# Engineering a nanobody against an Alistipes phage protein

The target is a phage virion morphogenesis family protein from Alistipes, or possibly one domain of it. Its site is helical, with hydrophobic side chains set among arginines and glutamates.

Target sequence: MDPKEFSKLTQKFSRELETFVRRTAPVIVGRLAENHFRDNFRQGGFVDRELRPWPRTRRQQSGAGTAESRYGPLLSSRKHLMSSVEHTTYDYGALVYNRVPYAPIHNWGGTTHPTVTPRMRRYAWWRYYAAGGGKKNGTGKTAGGEEAEQWKRLALTKKKKITVRIPQRQFLGTSARLEETIRKELENELEAQLIELNIR

Starting nanobody (VHH): QVQLVETGGGLVQPGGSLKLSCAASGSISRIIYMGWYRQAPGKQRELVATMFRSGSTYSEDSVKGRFTISRDNAKNTVYLQMNSLKPEDTAVYYCNAIILDDDIREYWGQGTQVTVSS

Predicted starting complex, target first:
């Protein structure tokens, strides 16, 4: 191969590699990452190397129906959070994100201080009666016990804000499984490009 | 320019099956991935399935186990085999392709109607 032919081949390879890193790889990465994090919701946890299951909700633990547990309109449903995982690409990179306003508190966990509203008070009364509130057992105590009394305290509170603890349910973040999936797919695509250029 | 043409839609009973086809034609350089989206009346378009050039696939959770994406490289065609169809699957199904030419370009088909009703 003469020096002129070698130089042209080197320039072509460099241009193809630049396009791969700048444009092709971000498209592949963004799609794979979005797929991965959406699939975490199906599995009910976060897949790093292995699945780390999410803690069960209070609703799941109590067996209460989803319709009657609509206190969650301040919290996105699992399906809404899942369907709001999106991606965008830019030169040399991709961003996977969720624009639901309360997505971060679920992803990281934390404490919130919502304003007490009439809707919250109505929900607290519903929970009070669902827990056996307003009924007496054979001792004259409320049949719902401490759970019913806790809801009654919320329903009657004079506080403007309450403290609510949100357990962490990570659905976005670094993942070893995702990194392996990305590496494999990028290697496959790069190999296909080298075959097209007759370079191994 | 690349053109995507979907076929195979139609009316089917619940529990039935359909196979959608998407043929790509025109100046096809390098397909990065192809996929299927759907849009029900009054709803946003949603991803159904994708296939990378390597053969790797993804299916949305609501269709996983029921829909299978596949391809015929000789025909530049991707397929969506839809089994155990439900009324909730009623939508216009769109083919999508991400293709590298001089730059990354996204192409859409015109859509094919799938109606599942009893």
């Amino acid at each position: 191969m003469d020096p002129k032919e070698f130089s042209k081949l080197t320039q072509k390879f460099s241009r193809e590699l630049e396009t791969f890193v700048r444009r092709t790889a971000p498209v592949i990465v963004g799609r794979l990452a979005e797929n991965h994090f959406r699939d975490n919701f199906r599995q009910g946890g976060f897949v790093d190397r292995e699945l780390r299951p999410w803690p069960r909700t209070r609703r799941q633990q109590s067996g209460a129906g989803t319709a009657e547990s609509r206190y969650g309109p301040l919290l996105s449903s699992r399906k809404h959070l899942m369907s709001s995982v999106e991606h965008t690409t830019y030169d040399y990179g991709a961003l996977v994100y969720n624009r639901v306003p309360y997505a971060p508190i679920h992803n990281w966990g934390g404490t919130t201080h919502p304003t007490v509203t009439p809707r919250m008070r109505r929900y607290a009364w519903w929970r009070y009666y669902a827990a056996g509130g307003g009924k007496k057992n054979g001792t004259g105590k409320t049949a719902g016990g401490e759970e019913a009394e806790q809801w009654k305290r919320l329903a009657l509170t004079k506080k403007k804000k309450i403290t609510v603890r949100i357990p962490q349910r990570q659905f976005l973040g670094t993942s070893a499984r995702l990194e392996e999936t990305i590496r494999k797919e990028l290697e496959n695509e790069l190999e296909a490009q080298l075959i097209e250029l007759n370079i191994r | 320019q690349v053109q995507l043409v979907e076929t195979g839609g139609g009316l089917v009973q619940p529990g039935g099956s359909l196979k959608l086809s998407c043929a790509a034609s025109g100046s096809i350089s390098r397909i990065i991935y192809m996929g299927w989206y759907r849009q029900a009346p009054g709803k946003q378009r949603e991803l159904v399935a994708t296939m990378f050039r390597s053969g790797s696939t993804y299916s949305e959770d609501s269709v996983k186990g029921r829909f299978t994406i596949s391809r015929d490289n000789a025909k530049n065609t991707v397929y969506l085999q839809m089994n155990s169809l439900k009324p909730e699957d009623t939508a216009v199904y769109y083919c999508n392709a991400i293709i590298l030419d001089d730059d990354i370009r996204e192409y859409w088909g015109q859509g094919t109607q799938v109606t599942v009703s009893s």

All structures and binding effects here come from computation, and none is an experimental result. Numbering runs sequentially along each chain, without an antibody scheme. Mutations are always in the nanobody, and each mutant is built on and compared with the reference, the best design so far.

## The hydrophobic patch and its surroundings

The first mutant is F52E+I104M. In CDR2, F52 rests against target I28, R31, L32 and E185, while I104 in CDR3 touches target R23 and V27. The mutant is a far poorer predicted binder, with no reliable bound structure. A carboxylate among hydrophobic residues and beside a glutamate is the likelier problem, although the methionine may contribute.

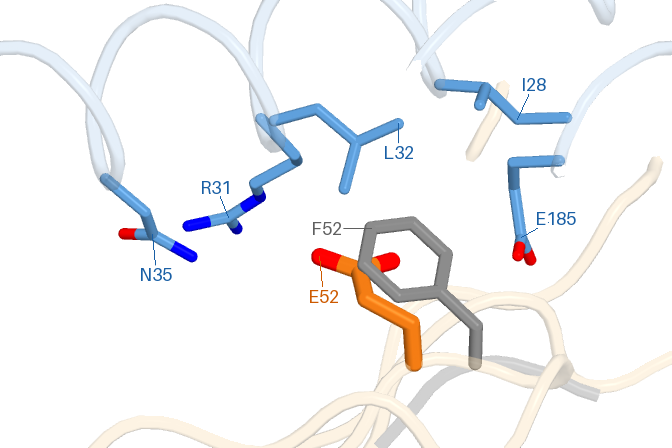
F52E near target I28, L32 and E185, with the old side chain gray, the new one orange and target residues blue. These views use one predicted model apiece and draw its polar contacts as dashes; a bond that most other predictions lack is treated as absent in the text.

I32E+Y58T alters a CDR1 isoleucine lying against target T24, V27 and I28, and a CDR2 tyrosine touching target N35. The predicted effect is strongly negative, and the nanobody's placement becomes uncertain. Burying a charge at position 32 is a plausible cost.

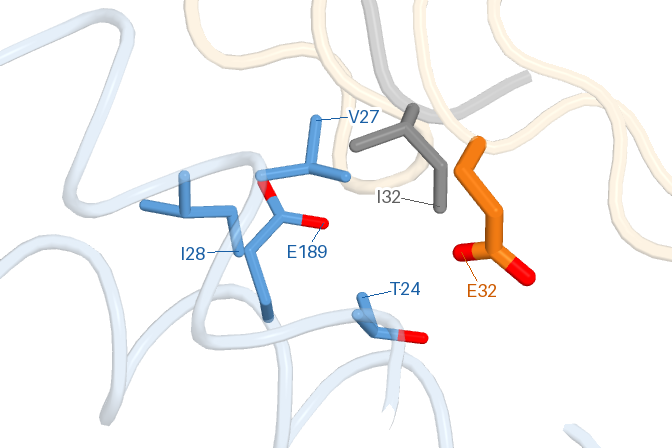
I32E beside target T24, V27 and I28.

In S54Y+D103E, the original CDR2 serine hydrogen-bonds to target E185 and touches N188, while the CDR3 aspartate forms a salt bridge with target R23. The pair is predicted to weaken binding. Y54 lies against target E189 and A192, and E103 only grazes R23. Losing either polar interaction could explain the decline.

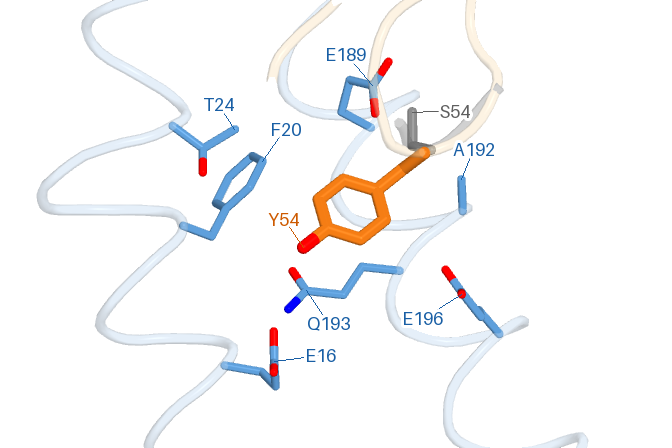
S54Y near target E189 and A192, with the old binder overlaid on the new pose.

R30Q+Y58N replaces a CDR1 arginine paired with target E16 and the ring that meets target N35. This mutant is far inferior by the score. No dependable pose emerges, so the lost charge and lost ring both remain suspects.

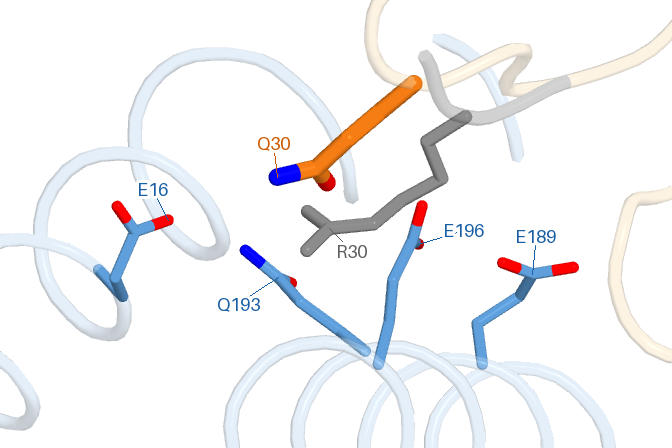
R30Q with target E16, Q193 and E196.

## CDR2 and the acidic helix

R53Y+Y58Q, still made from the starting design, changes a CDR2 arginine that bridges to target E189 and E196, along with the tyrosine against target N35. The result is a better predicted binder and becomes the reference. Y53 covers target A192 and Q193, hydrogen-bonds to E196 and makes a backbone hydrogen bond with E189, while Q58 keeps the N35 contact. Nanobody F52 also reaches E189, and S54 shifts its hydrogen bonding there from E185. Broader packing along the helix appears to outweigh the salt bridges.

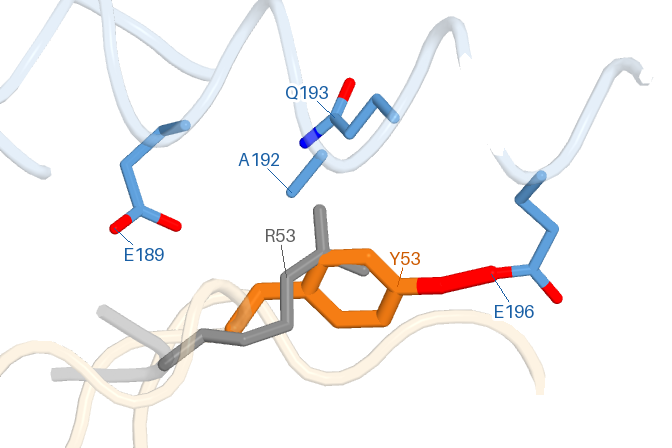
R53Y against target E189, A192, Q193 and E196.

Y33K+Y53L replaces that new tyrosine and one in CDR1, which touches target V27 and hydrogen-bonds to R31. Binding is predicted to weaken greatly, and the complex cannot be modelled with confidence. Repulsion between nanobody K33 and target R31 is a reasonable guess.

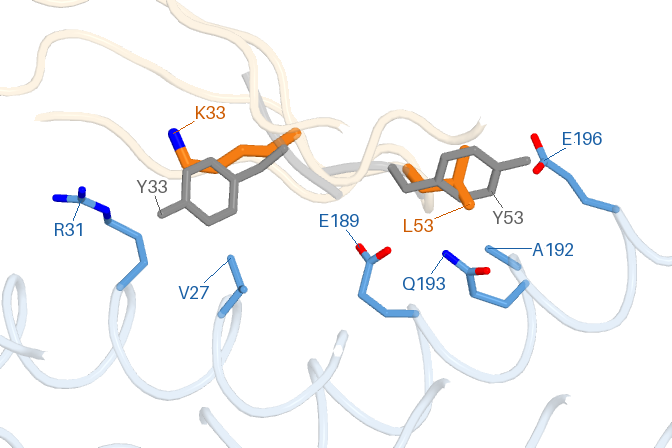
Y53L and Y33K with target V27, R31, A192 and Q193.

Y53R+Q58T restores arginine where the ring covers target A192 and Q193, and shortens the glutamine against target N35. The predicted effect is negative. R53 regains its salt bridges and T58 hydrogen-bonds to N35, but nanobody F52 loses target E189. Charge pairing again seems a poor exchange for the ring's packing.

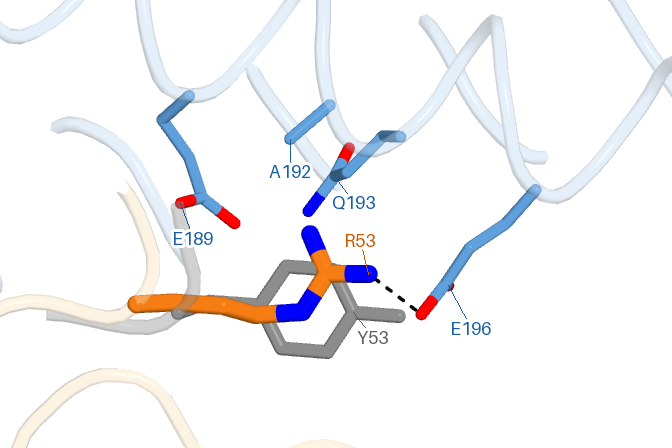
Y53R near target E189 and E196.

Y53K+S59N puts lysine in place of the same ring and changes a CDR2 serine with no steady target contact. Predicted binding is about unchanged, and the reference stands. K53 bridges to target E196 while keeping the A192 contact and the backbone bond with E189; N59 finds no lasting partner. Arginine lacks those two retained contacts, which may explain why lysine is tolerated.

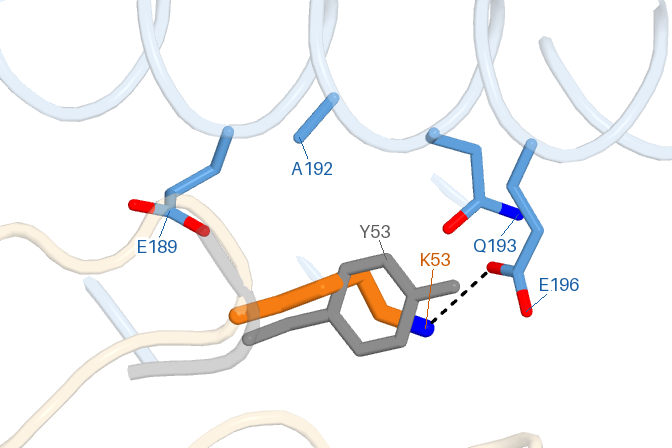
Y53K beside target E189, A192 and E196.

Next comes R30Q+S54L. Nanobody R30 currently engages target E16 and Q193, while S54 sits against target N188 and hydrogen-bonds to E189. The mutant is a much poorer predicted binder and has no trustworthy pose. Leucine may crowd the helix where a small hydroxyl fits, though R30Q is also shared with an earlier steep decline.

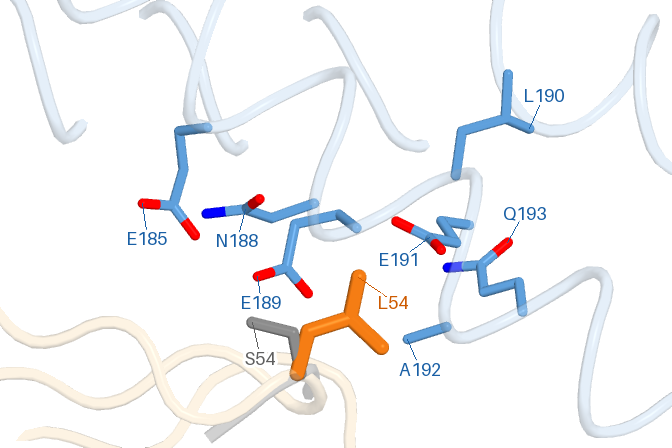
S54L near target E185, N188 and E189, with the mutant overlaid on the earlier pose.

F52Y+S56I adds a hydroxyl to the ring touching target I28, L32, E185 and E189, and removes the CDR2 hydroxyl that bonds to E185. By the score, it is far inferior. Y52 now rests on target R31 and L32, and I56 touches E185 without a hydrogen bond. Either the altered ring packing or the missing bond could be responsible.

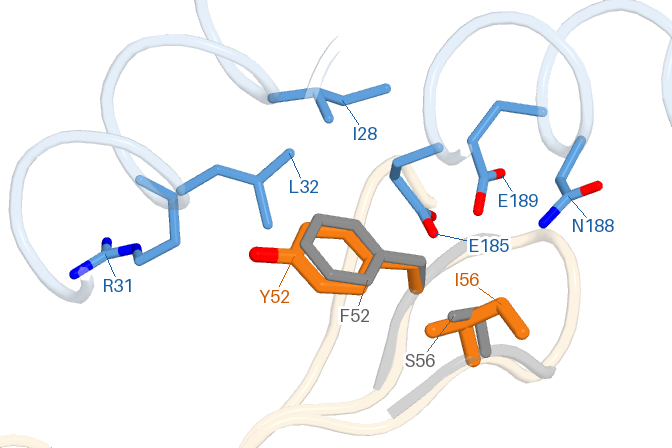
F52Y and S56I among target I28, R31, L32 and E185.

## Ring contacts across the site

Y53V+I104V shrinks the side chains lying on target A192 and Q193 and on target R23 and V27, respectively. The pair is predicted to weaken binding. Both valines keep those neighbours, but the hydrogen bond to target E196 disappears, and nanobody F52 loses E185. The smaller side chains probably fill the interface less completely.

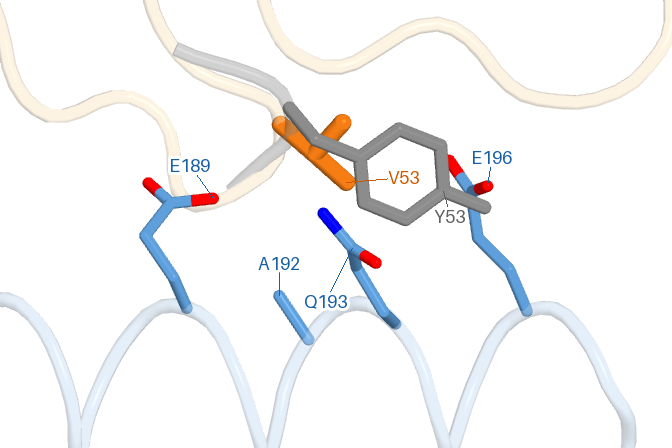
Y53V facing target A192, Q193 and E196.

Y33F+I98T removes the hydroxyl from a tyrosine that touches target V27 and bonds to R31, and changes a CDR3 isoleucine also touching V27. The predicted effect is roughly neutral, and neither mutation is kept. F33 contacts target V27, I28 and R31, while T98 makes only glancing contact. The hydroxyl seems dispensable here, unless opposing effects cancel.

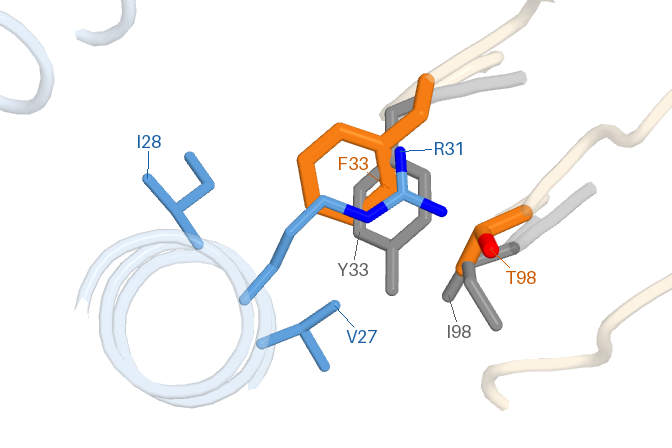
Y33F and I98T around target V27, I28 and R31.

Y53F+Q58Y removes the hydroxyl from the ring bonded to target E196 and returns tyrosine to the position against target N35. The pair is predicted to strengthen binding, and this mutant becomes the reference. F53 lies along target A192, Q193 and E196, retaining the backbone bond with E189. Y58 touches N35 and hydrogen-bonds to target D39, and framework D61 meets target R42. The ring at 53 apparently suffices without its hydroxyl, though either mutation could supply the gain.

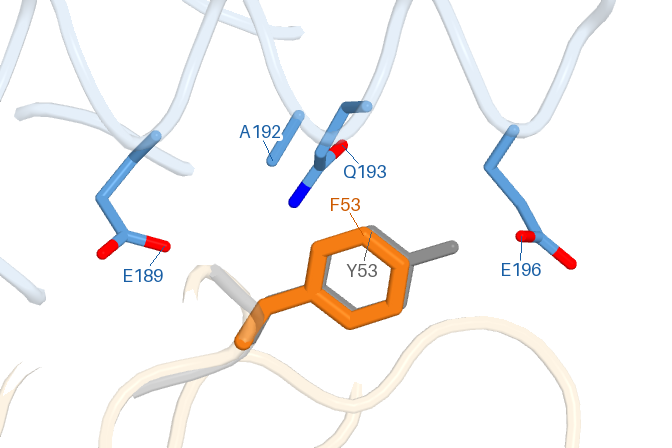
Y53F alongside target A192, Q193 and E196.

F53R+D103N exchanges that helix-covering ring for arginine and neutralizes the aspartate paired with target R23. This gives a poorer predicted binder. R53 bridges to target E189 and E196 but leaves A192 and Q193, while N103 holds R23 by a hydrogen bond alone. Reduced packing and the lost charge pair may both matter.

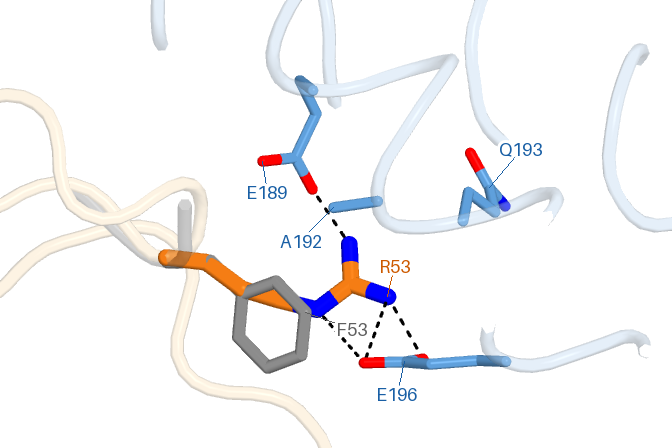
F53R with target E189, A192 and E196.

## The surface around target E185 and I28

Y33F+S56T modifies the ring against target V27 and R31 and adds a methyl group to the serine bonded to target E185. The mutant is inferior by the score. Both positions keep their partners, including the hydrogen bond, although nanobody I32 loses target I28. These contacts explain little; the earlier tolerance of Y33F tentatively points to threonine's branching.

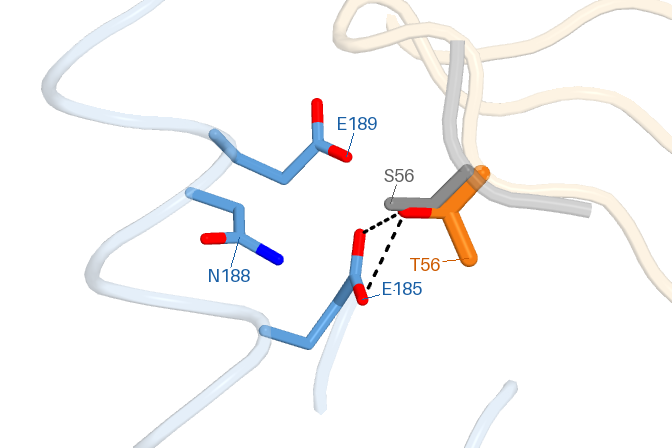
S56T beside target E185, N188 and E189.

R30Y+S56L replaces the arginine contacting target E16 and Q193 and the serine bonded to target E185. The predicted effect is sharply negative. Y30 touches Q193 and L56 touches E185, but the salt bridge and hydrogen bond are gone, as is nanobody F53's backbone bond with target E189. Bulk seems unable to replace these polar interactions.

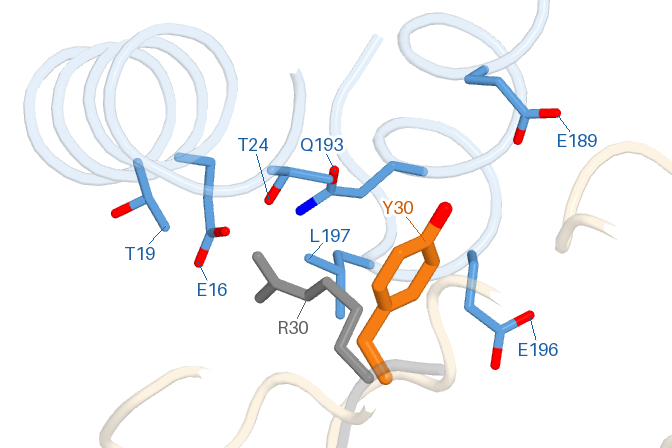
R30Y near target E16, Q193 and E196.

I32V+F52D trims the isoleucine on target T24, V27 and I28 and substitutes an acid for the ring among target I28, R31, L32, E185 and E189. It is a far poorer predicted binder, with no convincing bound arrangement. As with F52E, the likely cause is a negative charge in hydrophobic, acid-flanked surroundings, though neither mutation is tested alone.

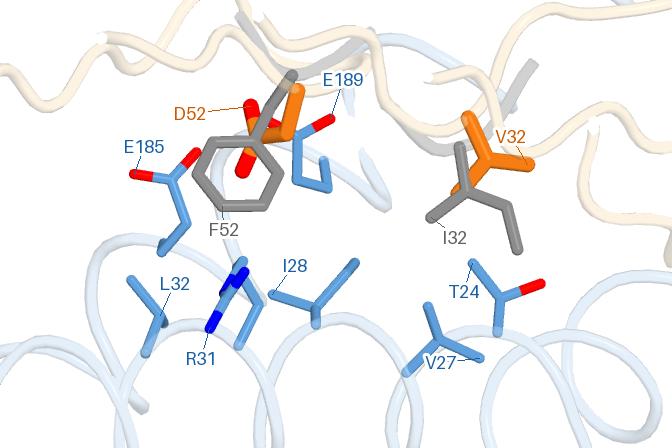
F52D and I32V near target V27, I28, L32 and E185, with the mutant overlaid on the earlier pose.

## The whole interface

The best design overall is the reference produced by Y53F+Q58Y.

Final sequence: QVQLVETGGGLVQPGGSLKLSCAASGSISRIIYMGWYRQAPGKQRELVATMFFSGSTYSEDSVKGRFTISRDNAKNTVYLQMNSLKPEDTAVYYCNAIILDDDIREYWGQGTQVTVSS

Because position 58 returns to tyrosine, this design differs from the start only by R53F. That single mutation yields a far better predicted binder, with a confidently modelled interface.

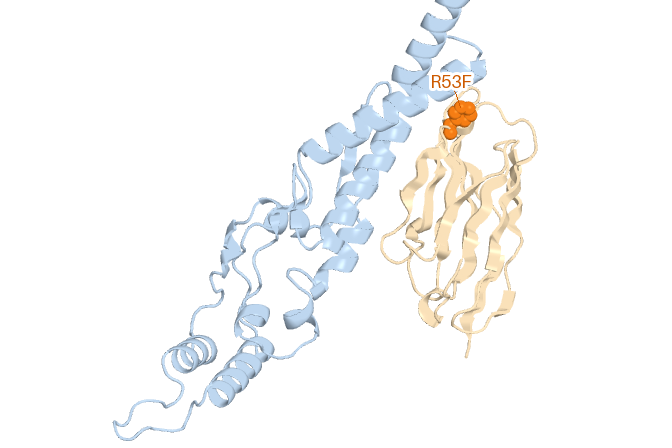
The final complex, with the target pale blue, the nanobody pale orange and the side chain changed by R53F as orange spheres.

The predictions favor hydrophobic packing framed by specific polar contacts. Nanobody I32 and F52 cover the patch around target I28, supported by a ring at 33 and by I104. Position 53 does best with an aromatic ring over target A192 and Q193, despite the nearby glutamates, although lysine appears able to stand in for tyrosine.

Around this core, they favor small serines at nanobody positions 54 and 56 for target E189 and E185, R30 for target E16, D103 for target R23, and Y58 for target N35 and D39. They disfavor acids at 32 or 52, lysine at 33, larger side chains at 54 or 56, and loss of arginine at 30. These preferences come from paired mutations, so each is less certain than the predicted advantage of phenylalanine over arginine at 53.